The target is a bacterial RelE/StbE replicon stabilization toxin.

Target sequence: MTWTVEWDDRARRELRQLDQQVQRDVLKYFSGRIATGKDPRSFGKPLQHELQGLWRYRIGNYRAICHIDNDHLVVLVVAIGHRRQVYQ

Starting nanobody, numbered sequentially: QVQLVESGGGSVQAGGSLRLSCAASGVTDRILYMGWFRQAPGKQREFVAAILRVGGITYYADSVKGRFTITRDNAKNTMYLQMDSLKPEDTAVYYCNALLADRGADATNYWGQGTQVTVSS

The two are predicted to dock like this:
């Protein structure tokens, strides 16, 4: 059984707003790690303990929030964006 | 920002039913999930149920499984909690909760003001 990566429509729009190289890096991050067959939770952090299916991932200066559907082996990306930085 | 307005609370005898509603307004397209927490006097706030934006996936606390049903009307950004077979132990203030992702994919919780549910023997 192999995990698949899917993108929610909003997350897909957010991805397209990033630089092209970042888009490629993000897509490669997920495809590369999912292709290994490892549990996708092994390279992320739970978002909230009551909602065991919501996970966050750090990709350089970017962060993704995913829903992990263990029954269907789907990693659904629901949000992506640049980690906030303070310019001072 | 999101505003959450609960309704449907009240008093009922044990074994009865209530239906709670939570209407969300504001930047609702960034909601990842909506759910319910409750707090009884002298106790910590505890999770009750949640429904995710994607696929209508639901989560329930063990104490309410089989008795409570959470649903969402995506067009109205309104969430419902059908509470059946109510017990005195379900007496609490019920809070609507929404988790939003900001533009940096950071998550922020928003809370309603709460609605009282009282279940008498």
């Amino acid at each position: 059984m192999t995990w698949t990566v899917e993108w929610d429509d909003r997350a897909r729009r957010e991805l397209r707003q990033l630089d092209q190289q970042v888009q490629r890096d993000v897509l490669k991050y997920f495809s590369g790690r999912i292709a290994t067959g490892k549990d996708p939770r092994s390279f992320g952090k739970p978002l909230q303990h009551e909602l065991q299916g919501l996970w966050r991932y750090r990709i350089g200066n970017y962060r993704a929030i995913c829903h992990i559907d263990n029954d269907h082996l789907v990693v659904l990306v629901v949000a992506i964006g640049h980690r906030r930085q303070v310019y001072q | 920002q999101v505003q959450l307005v609960e309704s449907g609370g009240g008093s009922v005898q044990a074994g009865g039913s209530l239906r709670l509603s939570c209407a969300a307004s504001g930047v609702t397209d960034r909601i990842l999930y909506m759910g319910w927490f409750r707090q009884a006097p002298g106790k910590q706030r505890e999770f009750v149920a949640a429904i995710l934006r994607v696929g209508g996936i639901t989560y329930y606390a063990d104490s309410v499984k089989g008795r409570f049903t959470i649903t969402r009307d995506n067009a109205k950004n309104t969430m419902y909690l059908q509470m059946d077979s109510l017990k005195p132990e379900d007496t609490a203030v019920y809070y609507c909760n929404a988790l939003l992702a900001d533009r940096g994919a950071d998550a922020t919780n928003y809370w309603g003001q709460g609605t009282q549910v009282t279940v008498s023997s």

All structures and binding effects described here, however plausible, are computed predictions rather than measurements.

## Variant 1: A107T

What does A107T, in the binder's CDR3, do to the starting design?

Prediction: The replacement is neutral, and the starting design remains the incumbent. Threonine rests against target L47 just as alanine does.

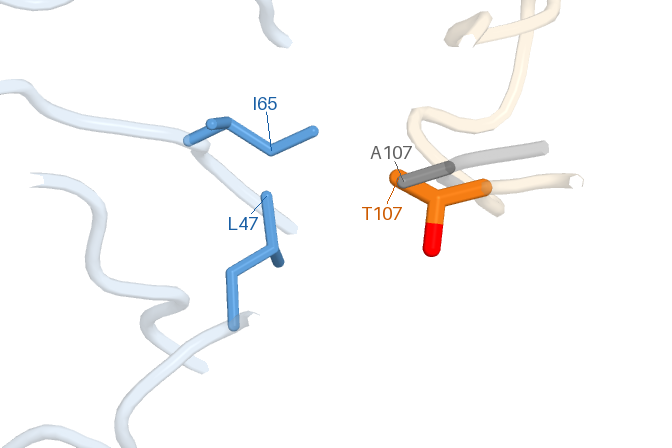
A107T near target L47 and I65, with the old side chain gray, the new one orange and target residues blue. Each close-up shows one of several predicted models, with close polar atoms joined by dashes; the text follows the consensus of the predictions, so the two can differ.

## Variant 2: CDR2 and CDR3 together

What if A107T comes with G55N, I57V and D106G?

Prediction: The combination ranks better and becomes the incumbent. In CDR2, N55 gains slight contact with target H67 and L76, while V57 only grazes H67. In CDR3, G106 gives up a salt bridge to target R63, and T107 stays against target L47. These contacts do not explain the gain, and no single replacement can take the credit.

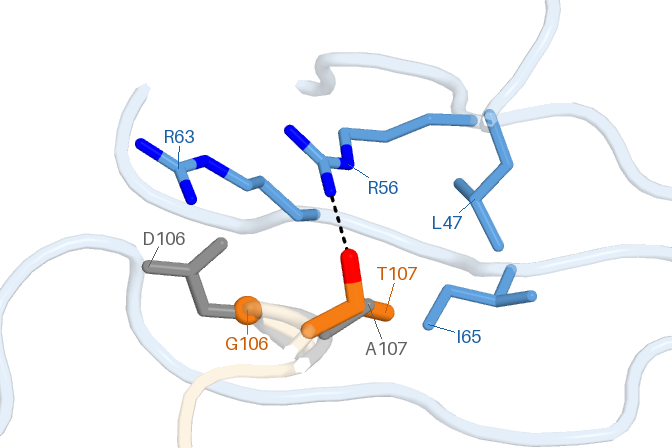
A107T and D106G with target L47, R56, R63 and I65.

## Variant 3: G106R

How does G106R fare beside target R63?

Prediction: It is favored by the calculation and carried forward. Where glycine hardly reaches the target, arginine hydrogen-bonds to the backbone of R83 and Q85. Binder Y33 and Y59 also gain contacts. Together these appear to outweigh the like charge of R63.

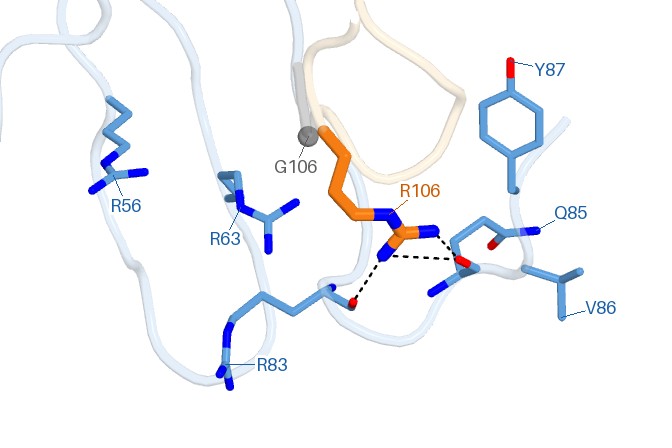
G106R among target R63, R83 and Q85.

## Variant 4: G104E

What follows from placing an acid in CDR3 with G104E?

Prediction: The variant ranks lower, so G104 stays. Its backbone hydrogen bond to target R63 survives, but binder R103, A105 and R106 lose contacts with target Q88, A79 and R83, respectively. Glutamate may unsettle the loop while adding no bond of its own.

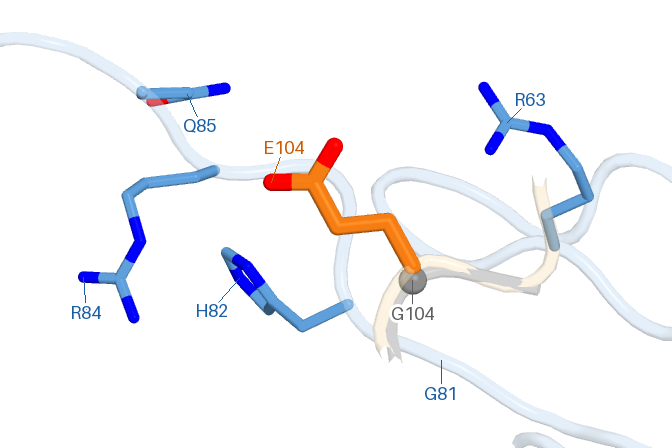
G104E near target R63, H82, R84 and Q85.

## Variant 5: Y59W

How does a larger ring, Y59W, perform in CDR2?

Prediction: It ranks worse and is dropped. Tyrosine lies against target L51 and hydrogen-bonds to H67 and the G53 backbone. Tryptophan touches G53 and H67 without either bond, and binder Y33 and L52 lose contacts too. The smaller, hydroxyl-bearing ring seems to fit this site better.

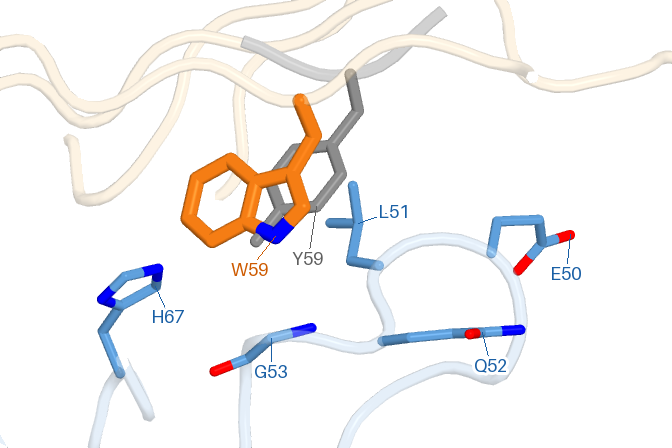
Y59W with target L51, G53 and H67.

## Variant 6: N55V

What happens when N55V makes a CDR2 side chain nonpolar?

Prediction: The calculation disfavors it, and N55 is retained. In the incumbent, asparagine hydrogen-bonds to target H67. Valine offers only nonpolar contact, and binder V57 loses touch with that histidine, suggesting that the amide's bond is useful.

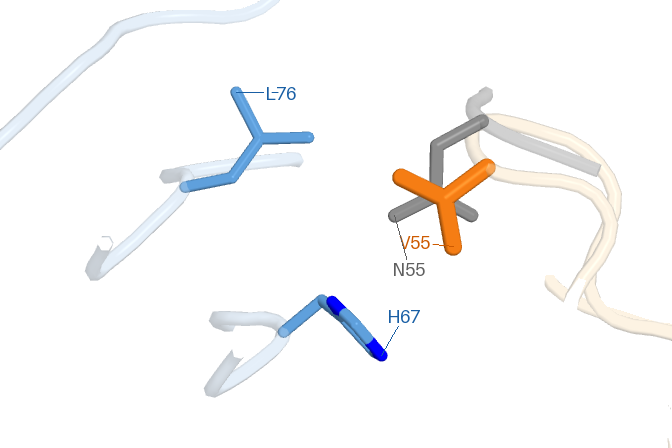
N55V beside target H67 and L76.

## Variant 7: G104D

How does the shorter acid, G104D, compare with the incumbent's glycine?

Prediction: It is deleterious in the calculation and is not kept. Aspartate preserves the backbone bond to target R63 and reaches R84, but binder Y33, Y59 and R103 lose packing against target Q48, L51 and Q88, respectively. Neither acid forms a salt bridge, despite the nearby arginines.

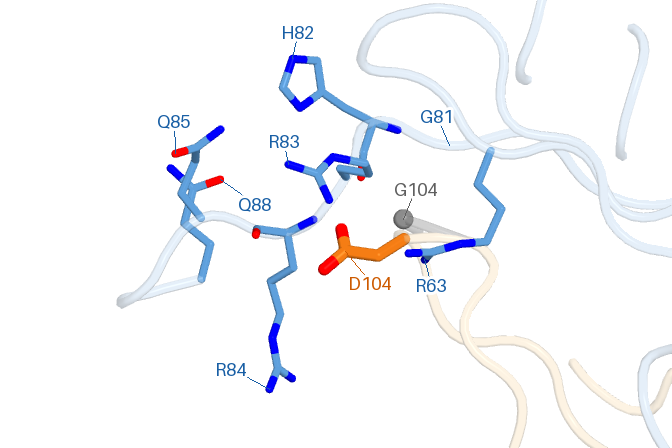
G104D near target R63, R84 and Q88.

## Variant 8: Y33A

What is the effect of removing a CDR1 ring with Y33A?

Prediction: The variant ranks higher and becomes the incumbent. Tyrosine hydrogen-bonds to target Q48 and lies against Q48, L51 and L54, whereas alanine merely brushes L51. Binder F47, V57 and Y59 also lose contacts. These losses leave the improvement unexplained, but show that a residue with many contacts can still be dispensable.

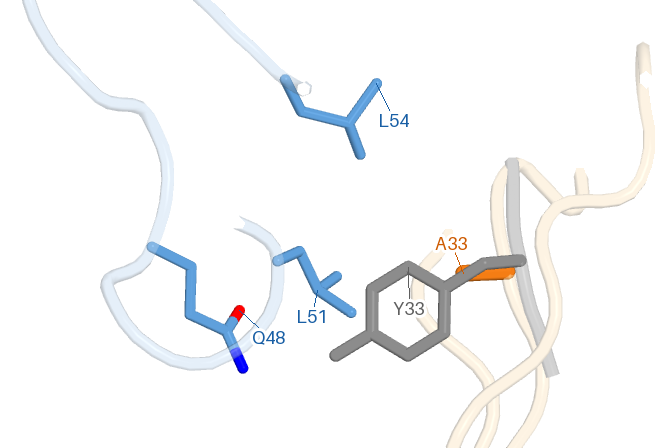
Y33A with target Q48, L51 and L54.

## Variant 9: CDR1 and CDR3 together

What do D29G, G104R, A105G and T107N do in combination?

Prediction: They rank far worse, and none is kept. G105 gains a backbone bond to target R63 but loses alanine's packing against R63, I65, A79 and I80. Binder R104 loses its backbone bond to R63, G29 loses a faint contact with target R10, and N107 still meets target L47. Binder R30 and N109 gain contacts. Lost packing at 105 is a plausible cause, though it is not isolated.

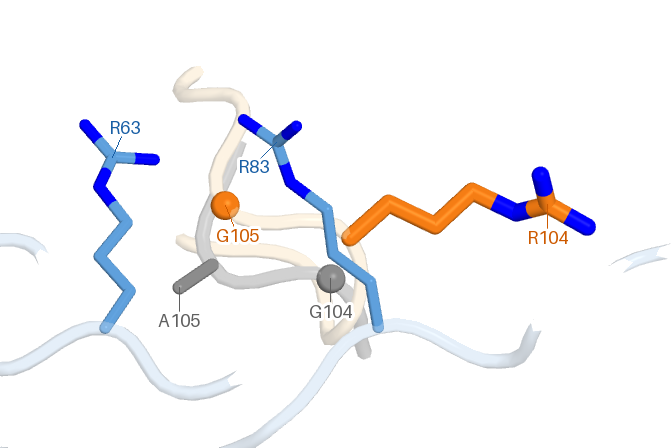
A105G and G104R near target R63 and R83, with the old binder overlaid on the new pose.

## Variant 10: Paired changes in two loops

How do N55Y, V57L, A105E and R106S fare together?

Prediction: The set is strongly disfavored, and the incumbent stands. Y55 and L57 both lie against target H67, but N55's hydrogen bond is gone. E105 and S106 now meet target R56, giving up alanine's packing and arginine's bond to the R83 backbone. Binder G104 also loses its bond to target R63. A charge at the largely nonpolar site of 105 may displace CDR3, although any of the four could contribute.

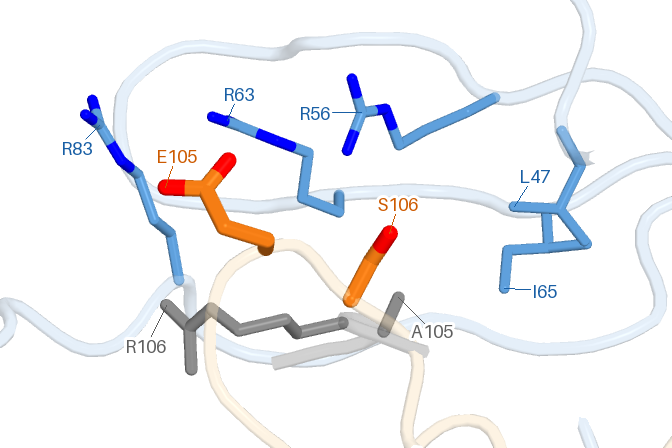
A105E and R106S near target R56, R63, I65 and R83, with the old binder overlaid on the new pose.

## Variant 11: G104N

What does an uncharged amide, G104N, do in CDR3?

Prediction: It is predicted to be beneficial and joins the incumbent. Asparagine keeps the backbone bond to target R63, adds hydrogen bonds to the H82 and Q85 backbone, and rests against Y87, which binder R103 now also contacts. Unlike the two carboxylates tried here, an amide can donate hydrogen bonds to backbone carbonyls, which may explain the difference.

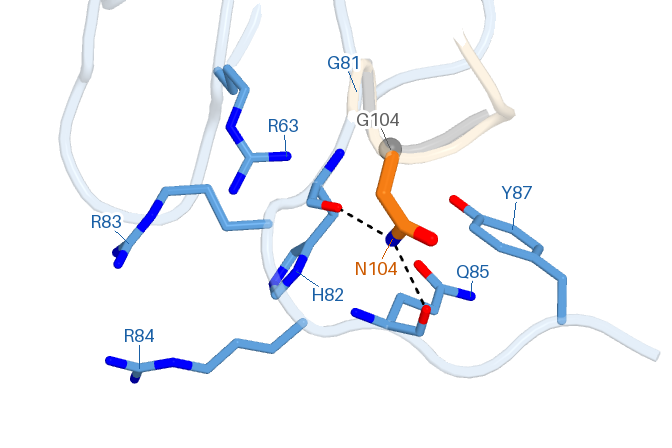
G104N among target R63, H82, Q85 and Y87.

## Variant 12: A105M

How does lengthening the next side chain with A105M turn out?

Prediction: It ranks lower, so A105 stays. Methionine keeps alanine's partners, adds target G81 and makes a backbone bond to R63. However, binder N104 loses its bonds to target R63 and H82, and binder R30 loses its salt bridge to target E14. The extra bulk probably shifts the loop.

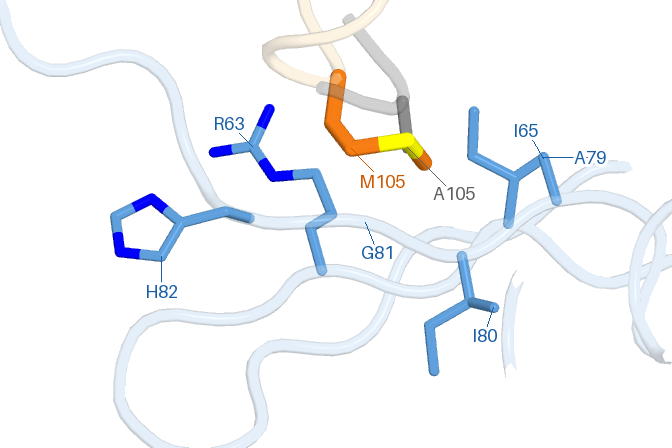
A105M against target R63, I65, A79, I80 and G81.

## Variant 13: Positions 52, 57, 101 and 107

What results from combining L52I, V57I, A101N and T107Y?

Prediction: The variant ranks far lower and is discarded. Locally, little looks amiss: I52 keeps target L54 and H67, I57 contacts H67 and D69, and Y107 adds a bond to the L47 backbone. N101, though, trades a backbone bond to target R10 for contact with A79, and the salt bridges from binder R30 and R53 to target E14 and D8 disappear. Those losses may matter, but cannot be assigned to one replacement.

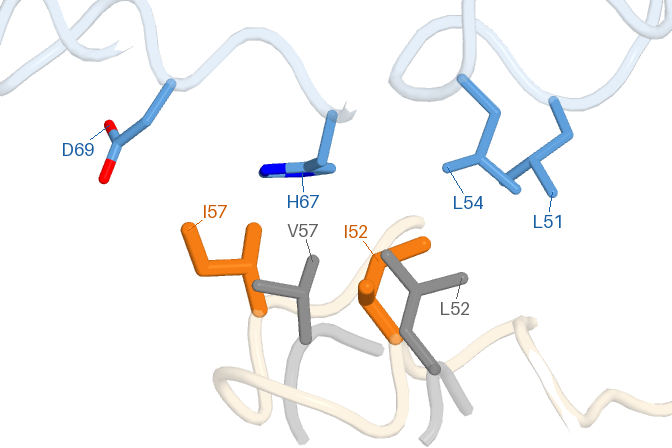
L52I and V57I with target L51, L54, H67 and D69.

## Variant 14: L32D

What happens when L32D brings a new charge into CDR1?

Prediction: It is strongly deleterious in the calculation, and L32 is retained. Aspartate exchanges leucine's contact with target I65 for a salt bridge to R10, while binder R103 and N104 lose contacts. The new ion pair seems a poor substitute for hydrophobic packing.

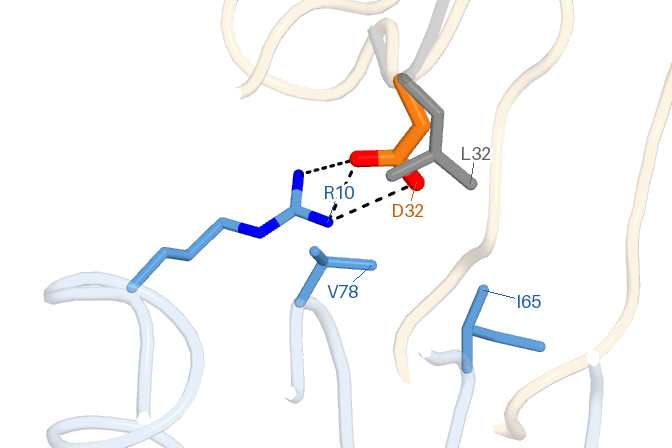
L32D near target R10, I65 and V78.

## Variant 15: A101V

What does the branched side chain of A101V do in CDR3?

Prediction: It ranks about the same, leaving the incumbent unchanged. Valine contacts target A79 in place of alanine's backbone bond to R10. Binder A105 loses A79, binder L32 moves from target I65 to L54, and binder R53 loses its salt bridge. The contacts rearrange without a clear net effect.

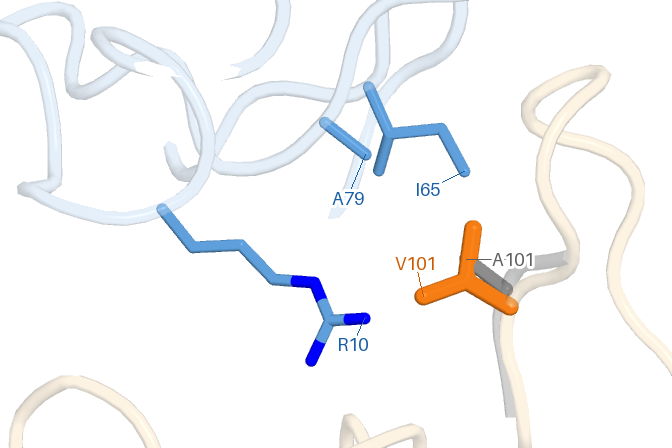
A101V with target R10, I65 and A79.

## Variant 16: L32F

How does an aromatic ring, L32F, compare with leucine in CDR1?

Prediction: It ranks far worse and is not adopted. Phenylalanine reaches target L47, L54 and V78 as well as I65, but binder A105 loses its own contact with I65. The ring may crowd CDR3. Taken with L32D, this suggests that both size and hydrophobicity matter here.

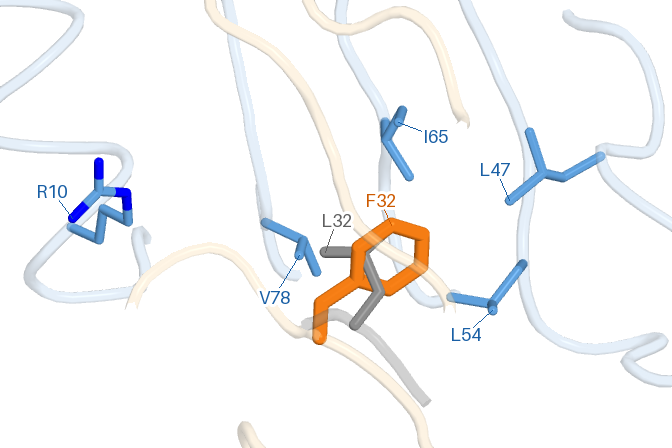
L32F among target L47, L54, I65 and V78.

## What this target wants

The best design is variant 11, carrying Y33A, G55N, I57V, G104N, D106R and A107T. It ranks far better than the start, and its interface is predicted with confidence.

Final sequence: QVQLVESGGGSVQAGGSLRLSCAASGVTDRILAMGWFRQAPGKQREFVAAILRVNGVTYYADSVKGRFTITRDNAKNTMYLQMDSLKPEDTAVYYCNALLADRNARTTNYWGQGTQVTVSS

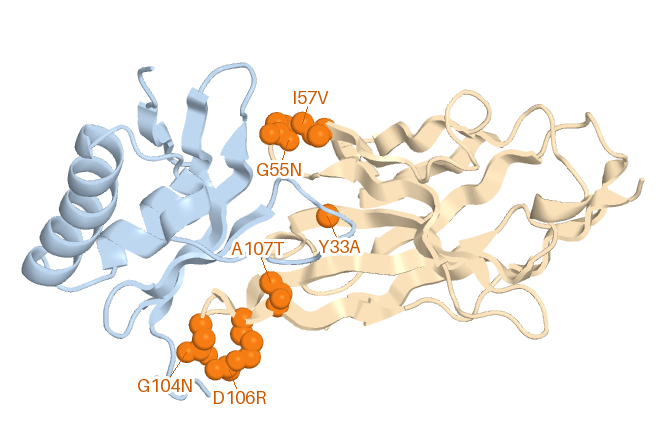
The final complex, with the target pale blue, the binder pale orange and side chains that differ from the start as orange spheres.

The predictions favor modest nonpolar side chains around target I65: leucine at binder position 32 and alanine at 105. On either side of that alanine, they favor hydrogen-bond donors that reach the target's backbone, N104 and R106. In CDR2, they favor N55 bonding to target H67 and Y59 bonding to the G53 backbone. Position 33 ranks better with alanine than with tyrosine.

The modelled interface also draws on salt bridges from binder R30 and R53 to target E14 and D8, on nonpolar contacts from binder L52 and V54, and on framework F37 and F47 against target E50, though none of these is varied alone.

The calculation disfavors acids at 32 and 104, extra bulk at 32, 59 and 105, and valine at 55. Several of these gain local contacts while others disappear, so each replacement is best judged across the whole interface.